Design review of a nanobody against a Bacteroidales DUF2442 domain-containing protein

The target was a DUF2442 domain-containing protein from Bacteroidales: MDDILTIKSASYVGDYSIVAEFSNGETRLLDFSELVTSGRCMLKMLADKEYFRHFTLDPFTIDWNNEIGFEPEYLYAMSKPLPKYYADNVKHDMVAEEVHRG

The starting nanobody, numbered sequentially along its chain, was: QVQLVESGGGSVQAGGSLRLSCAASGSSISDYTMAWFRQAPGKGREGVAVIFLIPLYSDAVKGRFTISQDNAKNTLYLQMNSLKPEDTAMYYCAALTTNRLRFGSRNPERYDYWGQGTQVTVSS

This is the structural model for those sequences.
Amino acid sequence: MDDILTIKSASYVGDYSIVAEFSNGETRLLDFSELVTSGRCMLKMLADKEYFRHFTLDPFTIDWNNEIGFEPEYLYAMSKPLPKYYADNVKHDMVAEEVHRG
Amino acid sequence: QVQLVESGGGSVQAGGSLRLSCAASGSSISDYTMAWFRQAPGKGREGVAVIFLIPLYSDAVKGRFTISQDNAKNTLYLQMNSLKPEDTAMYYCAALTTNRLRFGSRNPERYDYWGQGTQVTVSS
């Protein structure tokens, strides 16, 4: 039986980027720039960086205000390897426990 | 509301290819999470591929199937290569409305709009 992929931690690192650690041991860059600029009406809320940075986290979701949520399989698929400058300066959990979760 | 009509199904020998199309009307597919589901005899509907900007695939089809969409033609596609007899199923196009956006779902109960289905039969 394959283990279900989960999110161990996530930290806002500026612009539309979050660094997340997954249960498979990998730490990945989640760059939401393409999603935010996609022109999709429901995703336009993410263009506000105060809204974007105040996400909530549980093992199965990065979630904004119970309105927009992404599951780990999607997050991993959109993720990129962590660039060197993030690896040197980033620790998990910077804003992972934001209260806007309903 | 969006209306969905599948086409492109048929019979093919194992190893062959088919391309399914899902023509949409009434709304732009760019506003939805779009998906292909399939249902084989004696089984429930299962997610095959989902797309919202980036595609996700079930393990059974990963590397063989490609989901894509053409927003200008308002059409969703499923390119199916290296077909196997176990791919035999009725294939459905589905669209997820956005009461609460949950991206990456392959759960058929989350999808609001469905096509009629197109049969794919793969013989040995």
């Amino acid at each position: 039986m394959d283990d279900i992929l989960t999110i161990k931690s996530a930290s806002y690192v500026g612009d539309y980027s979050i660094v997340a650690e997954f249960s498979n041991g990998e730490t990945r860059l989640l760059d939401f720039s393409e999603l935010v600029t996609s022109g999709r009406c429901m995703l336009k809320m993410l263009a506000d960086k105060e809204y974007f940075r105040h996400f909530t986290l549980d093992p199965f979701t990065i979630d904004w205000n119970n309105e927009i949520g992404f599951e780990p399989e999607y997050l991993y698929a959109m993720s990129k390897p962590l660039p060197k400058y993030y690896a040197d300066n980033v620790k998990h959990d910077m804003v992972a426990e934001e209260v806007h979760r309903g | 509301q969006v209306q969905l009509v599948e086409s492109g199904g048929g019979s093919v020998q194992a190893g062959g290819s088919l391309r399914l199309s899902c023509a949409a009307s009434g709304s732009s597919i760019s506003d939805y999470t779009m998906a292909w589901f399939r249902q084989a005899p004696g089984k429930g509907r299962e997610g095959v591929a989902v797309i919202f900007l980036i595609p996700l695939y079930s393990d059974a089809v990963k590397g063989r199937f490609t989901i894509s969409q053409d927003n200008a033609k308002n059409t969703l596609y499923l390119q199916m290569n290296s077909l196997k007899p176990e791919d035999t199923a009725m294939y459905y196009c589905a669209a997820l409305t956005t009461n609460r956006l949950r991206f990456g779902s392959r759960n058929p109960e989350r999808y609001d709009y469905w096509g009629q289905g197109t049969q794919v039969t793969v013989s040995s």

All structures and outcomes here were computed from predicted binding interfaces, not measured.

Round 1 introduced Thr98Asn + Gly104Ala into the binder's CDR3, and the variant was predicted to bind about as tightly as the start. Asn98 settled against target Met42 and Ala104 against target Tyr74, both only grazed before. Binder Leu101, however, lost its packing on target Met42 and its backbone hydrogen bonds to Glu67 and Gly69. Gains and losses may have cancelled, and the start remained the working design.

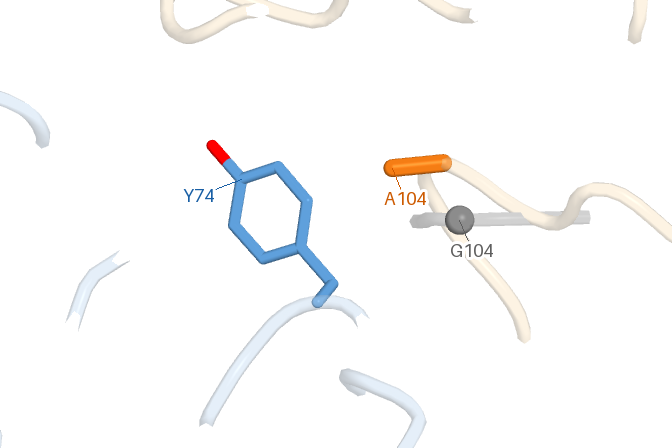
Gly104Ala beside target Tyr74, with the old side chain in gray, the new in orange and the target in blue. These views use one predicted model apiece and draw its polar contacts as dashes; the text goes by what most predictions agree on, which may be fewer bonds.

Round 2 logged Thr98Leu, and predicted affinity was maintained. Leucine also rested on target Met42, and binder Leu101 again lost that contact, suggesting that the two positions competed for the methionine. The mutation was not kept.

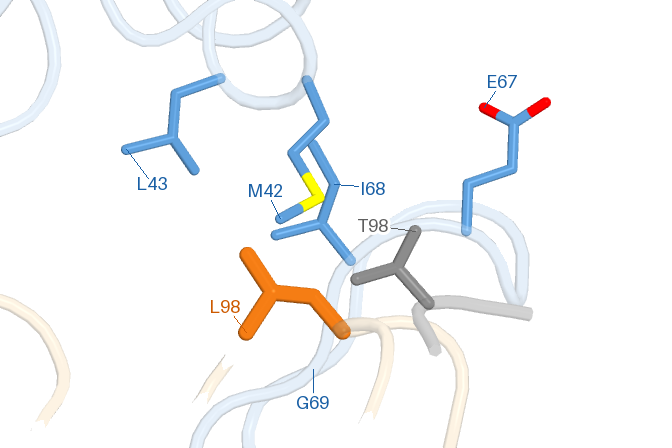
Thr98Leu near target Met42, Leu43 and Glu67 to Gly69, with the old binder overlaid on the new pose.

When Thr97Gly was modeled in round 3, the complex was greatly stabilized. Neither residue at this CDR3 position held a contact with the target. Further along the loop, Arg102 traded its salt bridge with target Asp63 for one with Glu71 and packed against Thr61 and Glu71. Glycine's backbone freedom may have let the loop seat better. This became the working design.

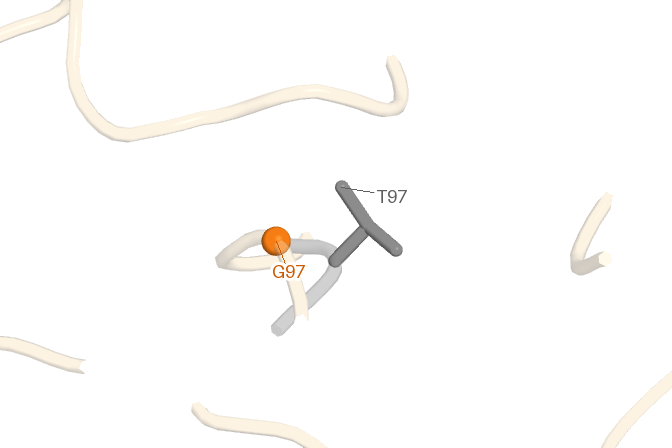
Thr97Gly, with no target residue near enough to draw.

Round 4 put Ile54Val in CDR2, giving what was predicted to be a far poorer binder. Ile54 had lain against target Tyr74, Ala77 and Met78, a hydrophobic helical patch. Valine, one carbon smaller, may have covered it inadequately, but the variant could not be placed reliably on the target, leaving that explanation uncertain. Ile54 stayed.

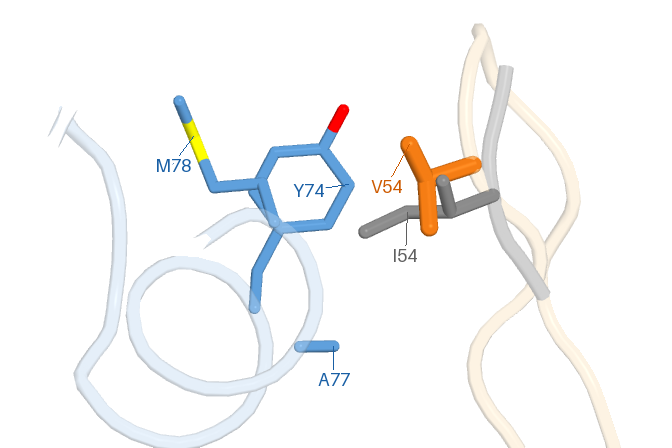
Ile54Val with target Tyr74, Ala77 and Met78.

As a result of Leu96Gln in round 5, predicted affinity was gained. Neither leucine nor the polar glutamine engaged the target consistently from this spot at the base of CDR3, so the contacts did not explain the gain. Gln96 joined Gly97 in the working design.

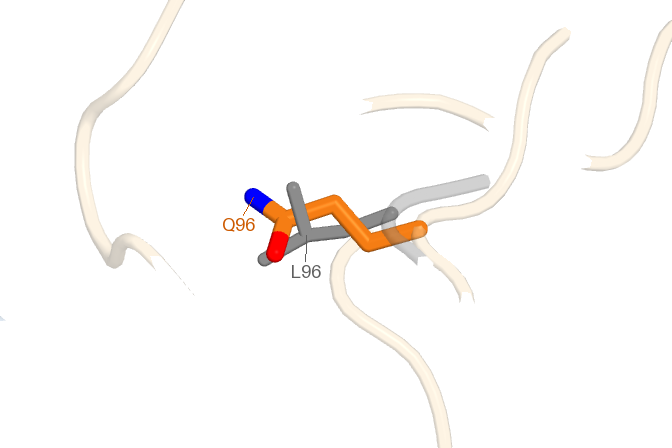
Leu96Gln, with no target residue within drawing range.

In round 6, the Pro55Thr + Asn99Ser variant was predicted to bind about as tightly as the working design. Position 55 in CDR2 had no lasting target contact either way, while serine at 99 in CDR3 only brushed target Met42, as asparagine had. Neither mutation was kept.

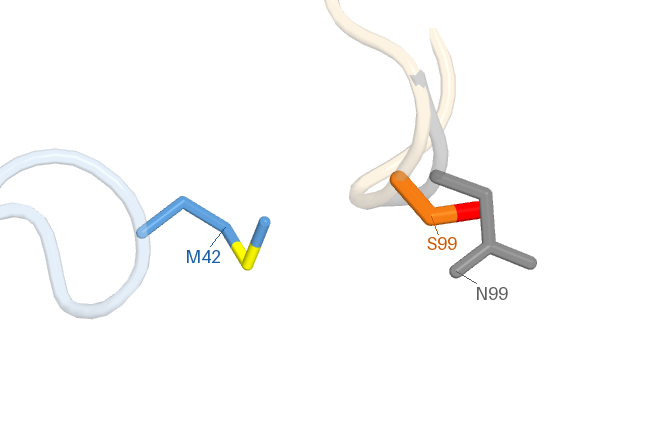
Asn99Ser beside target Met42.

Round 7 logged Ser58Ala, with computed affinity essentially unchanged. This CDR2 position did not engage the target with or without its hydroxyl, and serine was retained.

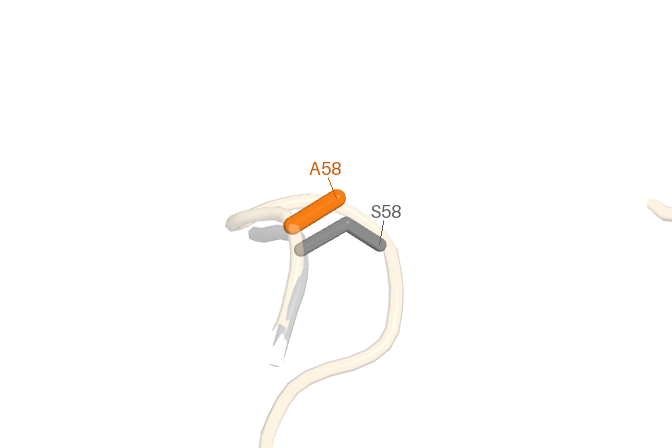
Ser58Ala, with no target residue close enough to show.

When Tyr32Ala + Arg102His was modeled in round 8, the complex was destabilized. Binder Arg102 had lain along target Thr61, Gly69 and Glu71, forming a salt bridge with the glutamate. The shorter, mostly neutral histidine merely grazed Gly69. Position 32 in CDR1 held no contact before or after, so losing arginine was the likelier cause, though it was not tested alone. Both mutations were dropped.

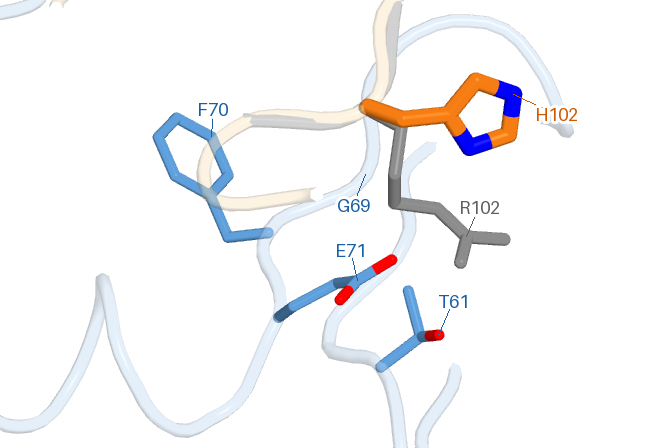
Arg102His with target Thr61, Gly69, Phe70 and Glu71.

Round 9 placed Thr98Ser in the binder, which was predicted to be on par with the working design. Thr98 by now packed against target Met42, and serine, lacking the methyl group, scarcely reached it. That contact appeared to matter little. Threonine stayed.

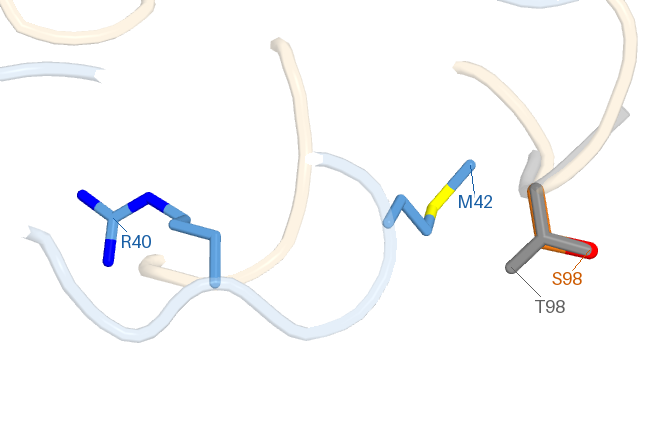
Thr98Ser near target Arg40 and Met42.

With Tyr32Phe in round 10, predicted affinity was neither gained nor lost. Tyrosine had made no stable contact, and the ring without its hydroxyl only skimmed target Met42. The working design was unchanged.

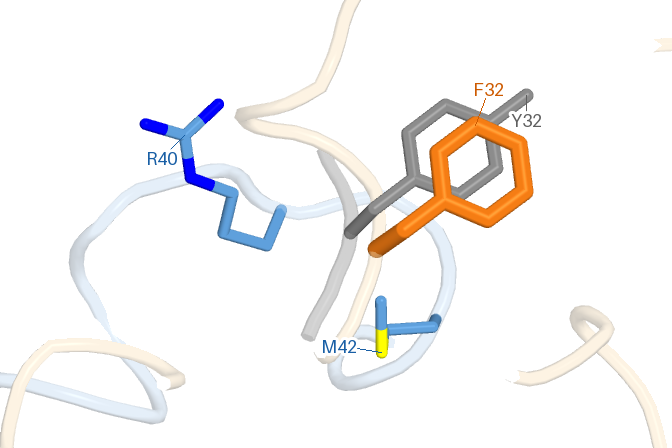
Tyr32Phe near target Arg40 and Met42.

In round 11, the Leu101Phe + Phe103Val variant was computed to bind about as tightly as the working design. In CDR3, Phe101 kept leucine's contact with target Met42 and added Ile68. Val103 gave up target Leu43 but still met Ile68, Phe70 and Tyr74. Their backbone hydrogen bonds to target Glu67, Gly69 and Glu71 all survived. This stretch seemed to accept a redistribution of hydrophobic bulk while the backbone pairing held. The pair was not adopted.

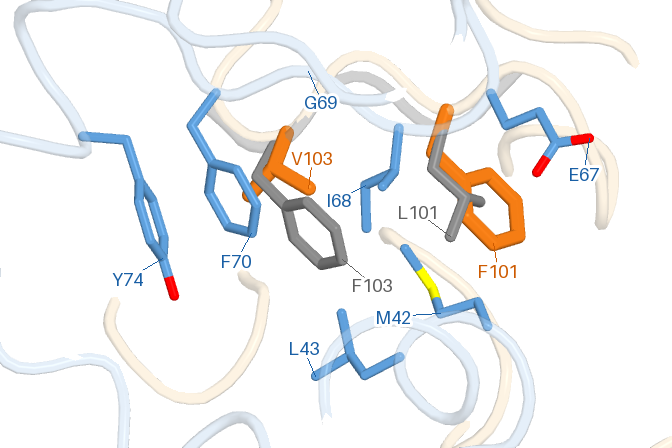
Leu101Phe + Phe103Val among target Met42, Leu43, Glu67 to Phe70 and Tyr74.

Round 12 logged Leu101Asn, and predicted affinity worsened sharply. Asparagine hydrogen-bonded to the backbone of target Asn66 and leaned on Glu67, but left Met42 and lost the backbone bond to Glu67. Binder Arg102 also lost its salt bridge, and Phe103 lost its backbone bond to target Glu71 and its packing on Tyr74. A polar side chain in this hydrophobic spot apparently loosened the whole segment. Leu101 stayed.

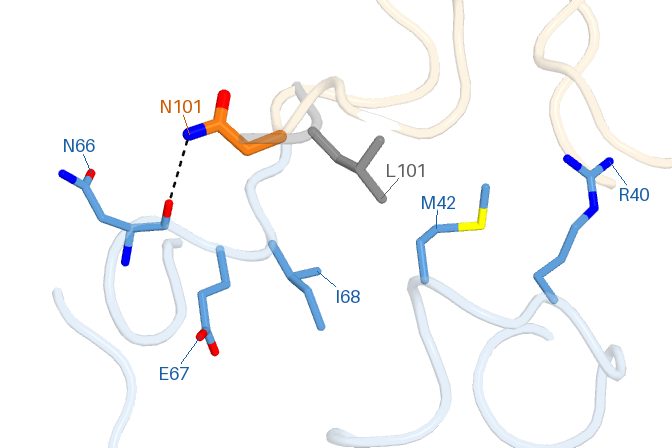
Leu101Asn with target Arg40, Met42 and Asn66 to Ile68.

When Tyr32His + Thr33Gln was modeled in round 13, the complex was stabilized. Neither original CDR1 residue had held a target contact. His32 touched target Met42 only lightly and Gln33 made no persistent contact, so the interface offered no clear explanation, and neither mutation could be credited alone. Both entered the working design.

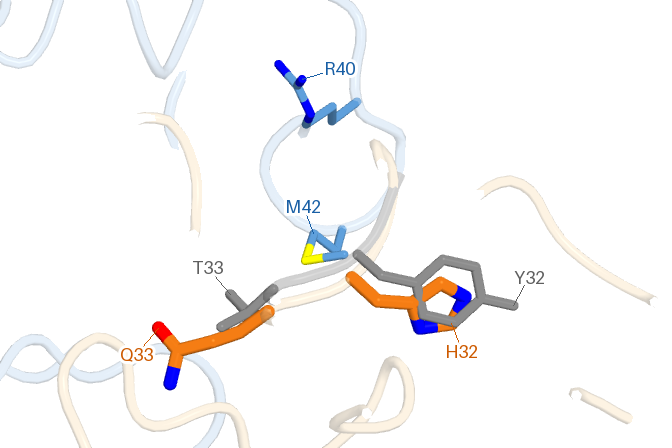
Tyr32His + Thr33Gln near target Arg40 and Met42.

Round 14 put Leu56Phe + Ser105Gly in the binder, which was predicted to be far poorer than the working design. Phe56 in CDR2 kept leucine's contacts with target Glu73 and Tyr74 and added Ala77, while position 105 in CDR3 still just brushed target Glu71. Despite other new contacts, binder Phe52 came off target Leu35 and binder Phe103 off target Ile68. The larger ring may have shifted the fit, or glycine may have slackened the loop. Both were discarded.

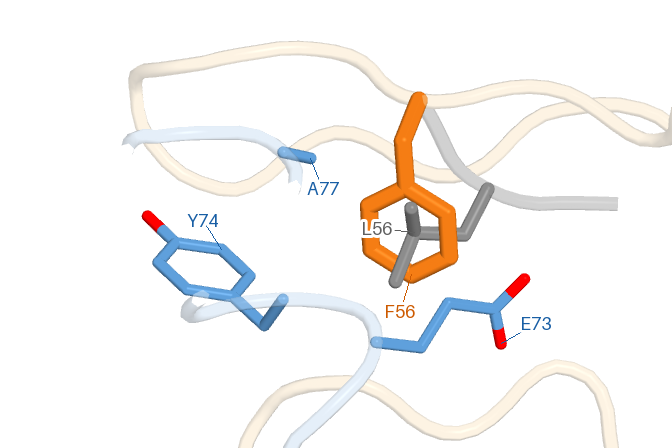
Leu56Phe with target Glu73, Tyr74 and Ala77.

As a result of Gly104Leu + Ser105Lys in round 15, much predicted affinity was lost. Where the old residues had hardly met the target, Leu104 packed against its Glu71 and Lys105 formed a salt bridge with its Glu73. Binder Arg102, however, left target Thr61 and Glu71 for Asp63. Added bulk may have displaced the arginine, though the two mutations were not separated. Neither was kept.

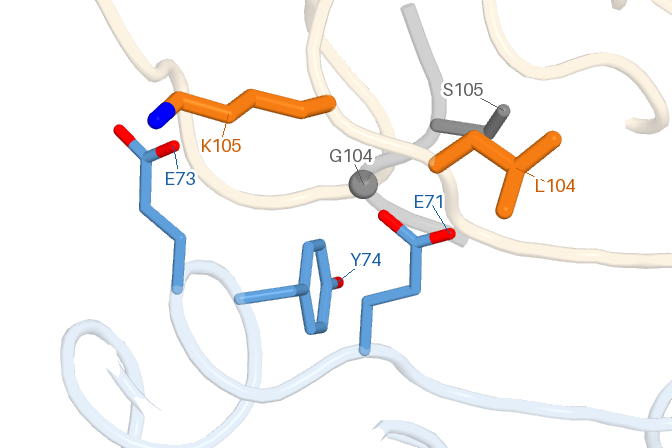
Gly104Leu + Ser105Lys with target Glu71, Glu73 and Tyr74.

Round 16 logged Thr98Lys, and predicted affinity was maintained. In this working design Thr98 had no settled target contact, and the positively charged lysine found no partner there either. Threonine was retained.

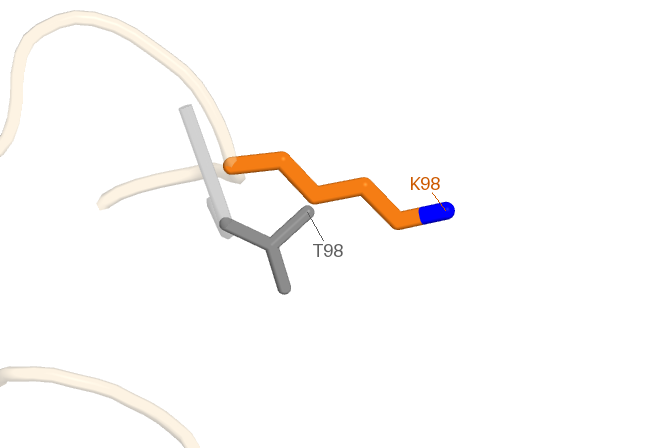
Thr98Lys, with no target residue near enough to appear.

When Gly104Ala was modeled alone in round 17, the complex was strongly destabilized. Glycine had only grazed target Glu71 and Tyr74, whereas alanine pressed on Tyr74. No lost contact accounted for the drop. The same mutation had been tolerated alongside Thr98Asn in round 1, so any need for glycine's small size or flexibility probably depended on the surrounding sequence. Gly104 stayed.

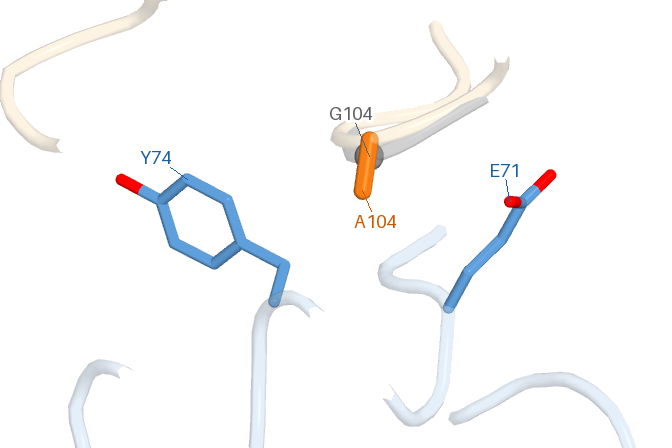
Gly104Ala beside target Glu71 and Tyr74.

Round 18 placed Gly104Ile in the binder, which was predicted to bind far more weakly than the working design. Isoleucine packed against target Tyr74, while binder Arg102 lost its packing on target Glu71 and gained a salt bridge with Asp63. As with alanine, the loop in this background seemed to accommodate a side chain poorly. The mutation was dropped.

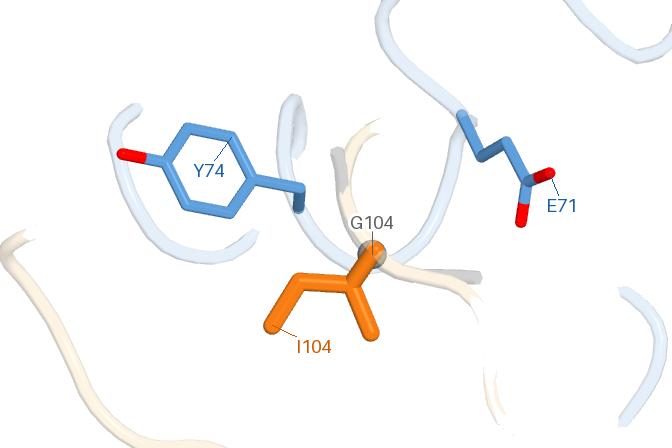
Gly104Ile beside target Glu71 and Tyr74.

The best design carried Tyr32His + Thr33Gln + Leu96Gln + Thr97Gly, had a confidently modeled interface and was predicted to bind far better than the start: QVQLVESGGGSVQAGGSLRLSCAASGSSISDHQMAWFRQAPGKGREGVAVIFLIPLYSDAVKGRFTISQDNAKNTLYLQMNSLKPEDTAMYYCAAQGTNRLRFGSRNPERYDYWGQGTQVTVSS

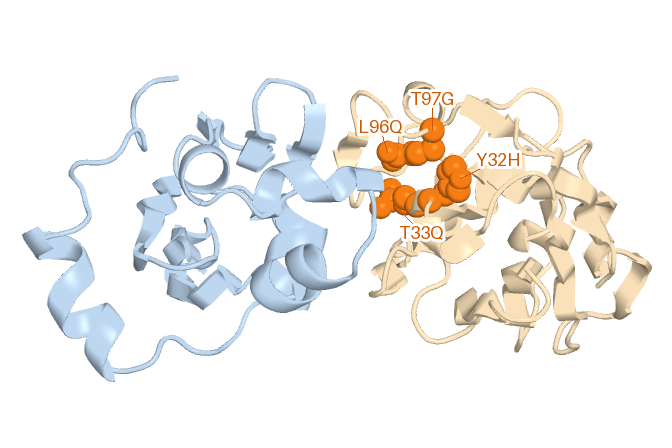
The whole final complex, with the target in pale blue, the binder in pale orange and the side chains that differ from the start as orange spheres.

The predictions favored a binder whose residues 101 and 103 paired backbone to backbone with target Glu67, Gly69 and Glu71 and carried hydrophobic side chains. Leu101 covered target Met42, and Phe103 reached target Met42, Leu43, Ile68, Phe70 and Tyr74, although phenylalanine at 101 with valine at 103 served about equally well. Long, positive side chains suited the acidic residues alongside, with binder Arg102 meeting target Glu71 and the unvaried Arg106 meeting target Glu73. CDR2 supplied further hydrophobic contact: Phe52 and Leu53, also unvaried, lay on target Leu35 and Arg40, while Ile54 and Leu56 covered the target helix around Tyr74.

The models disfavored shortening Ile54, placing polar asparagine at 101 and, in the improved design, replacing Gly104. Arg102His, Leu56Phe and the mutations at 105 were suspect too, though each fared badly only as part of a pair. Varying position 98 brought no benefit, and added contacts alone were a poor guide. What the predictions rewarded was keeping the contacting residues intact and adjusting loop positions with little or no direct contact, above all with glycine at 97.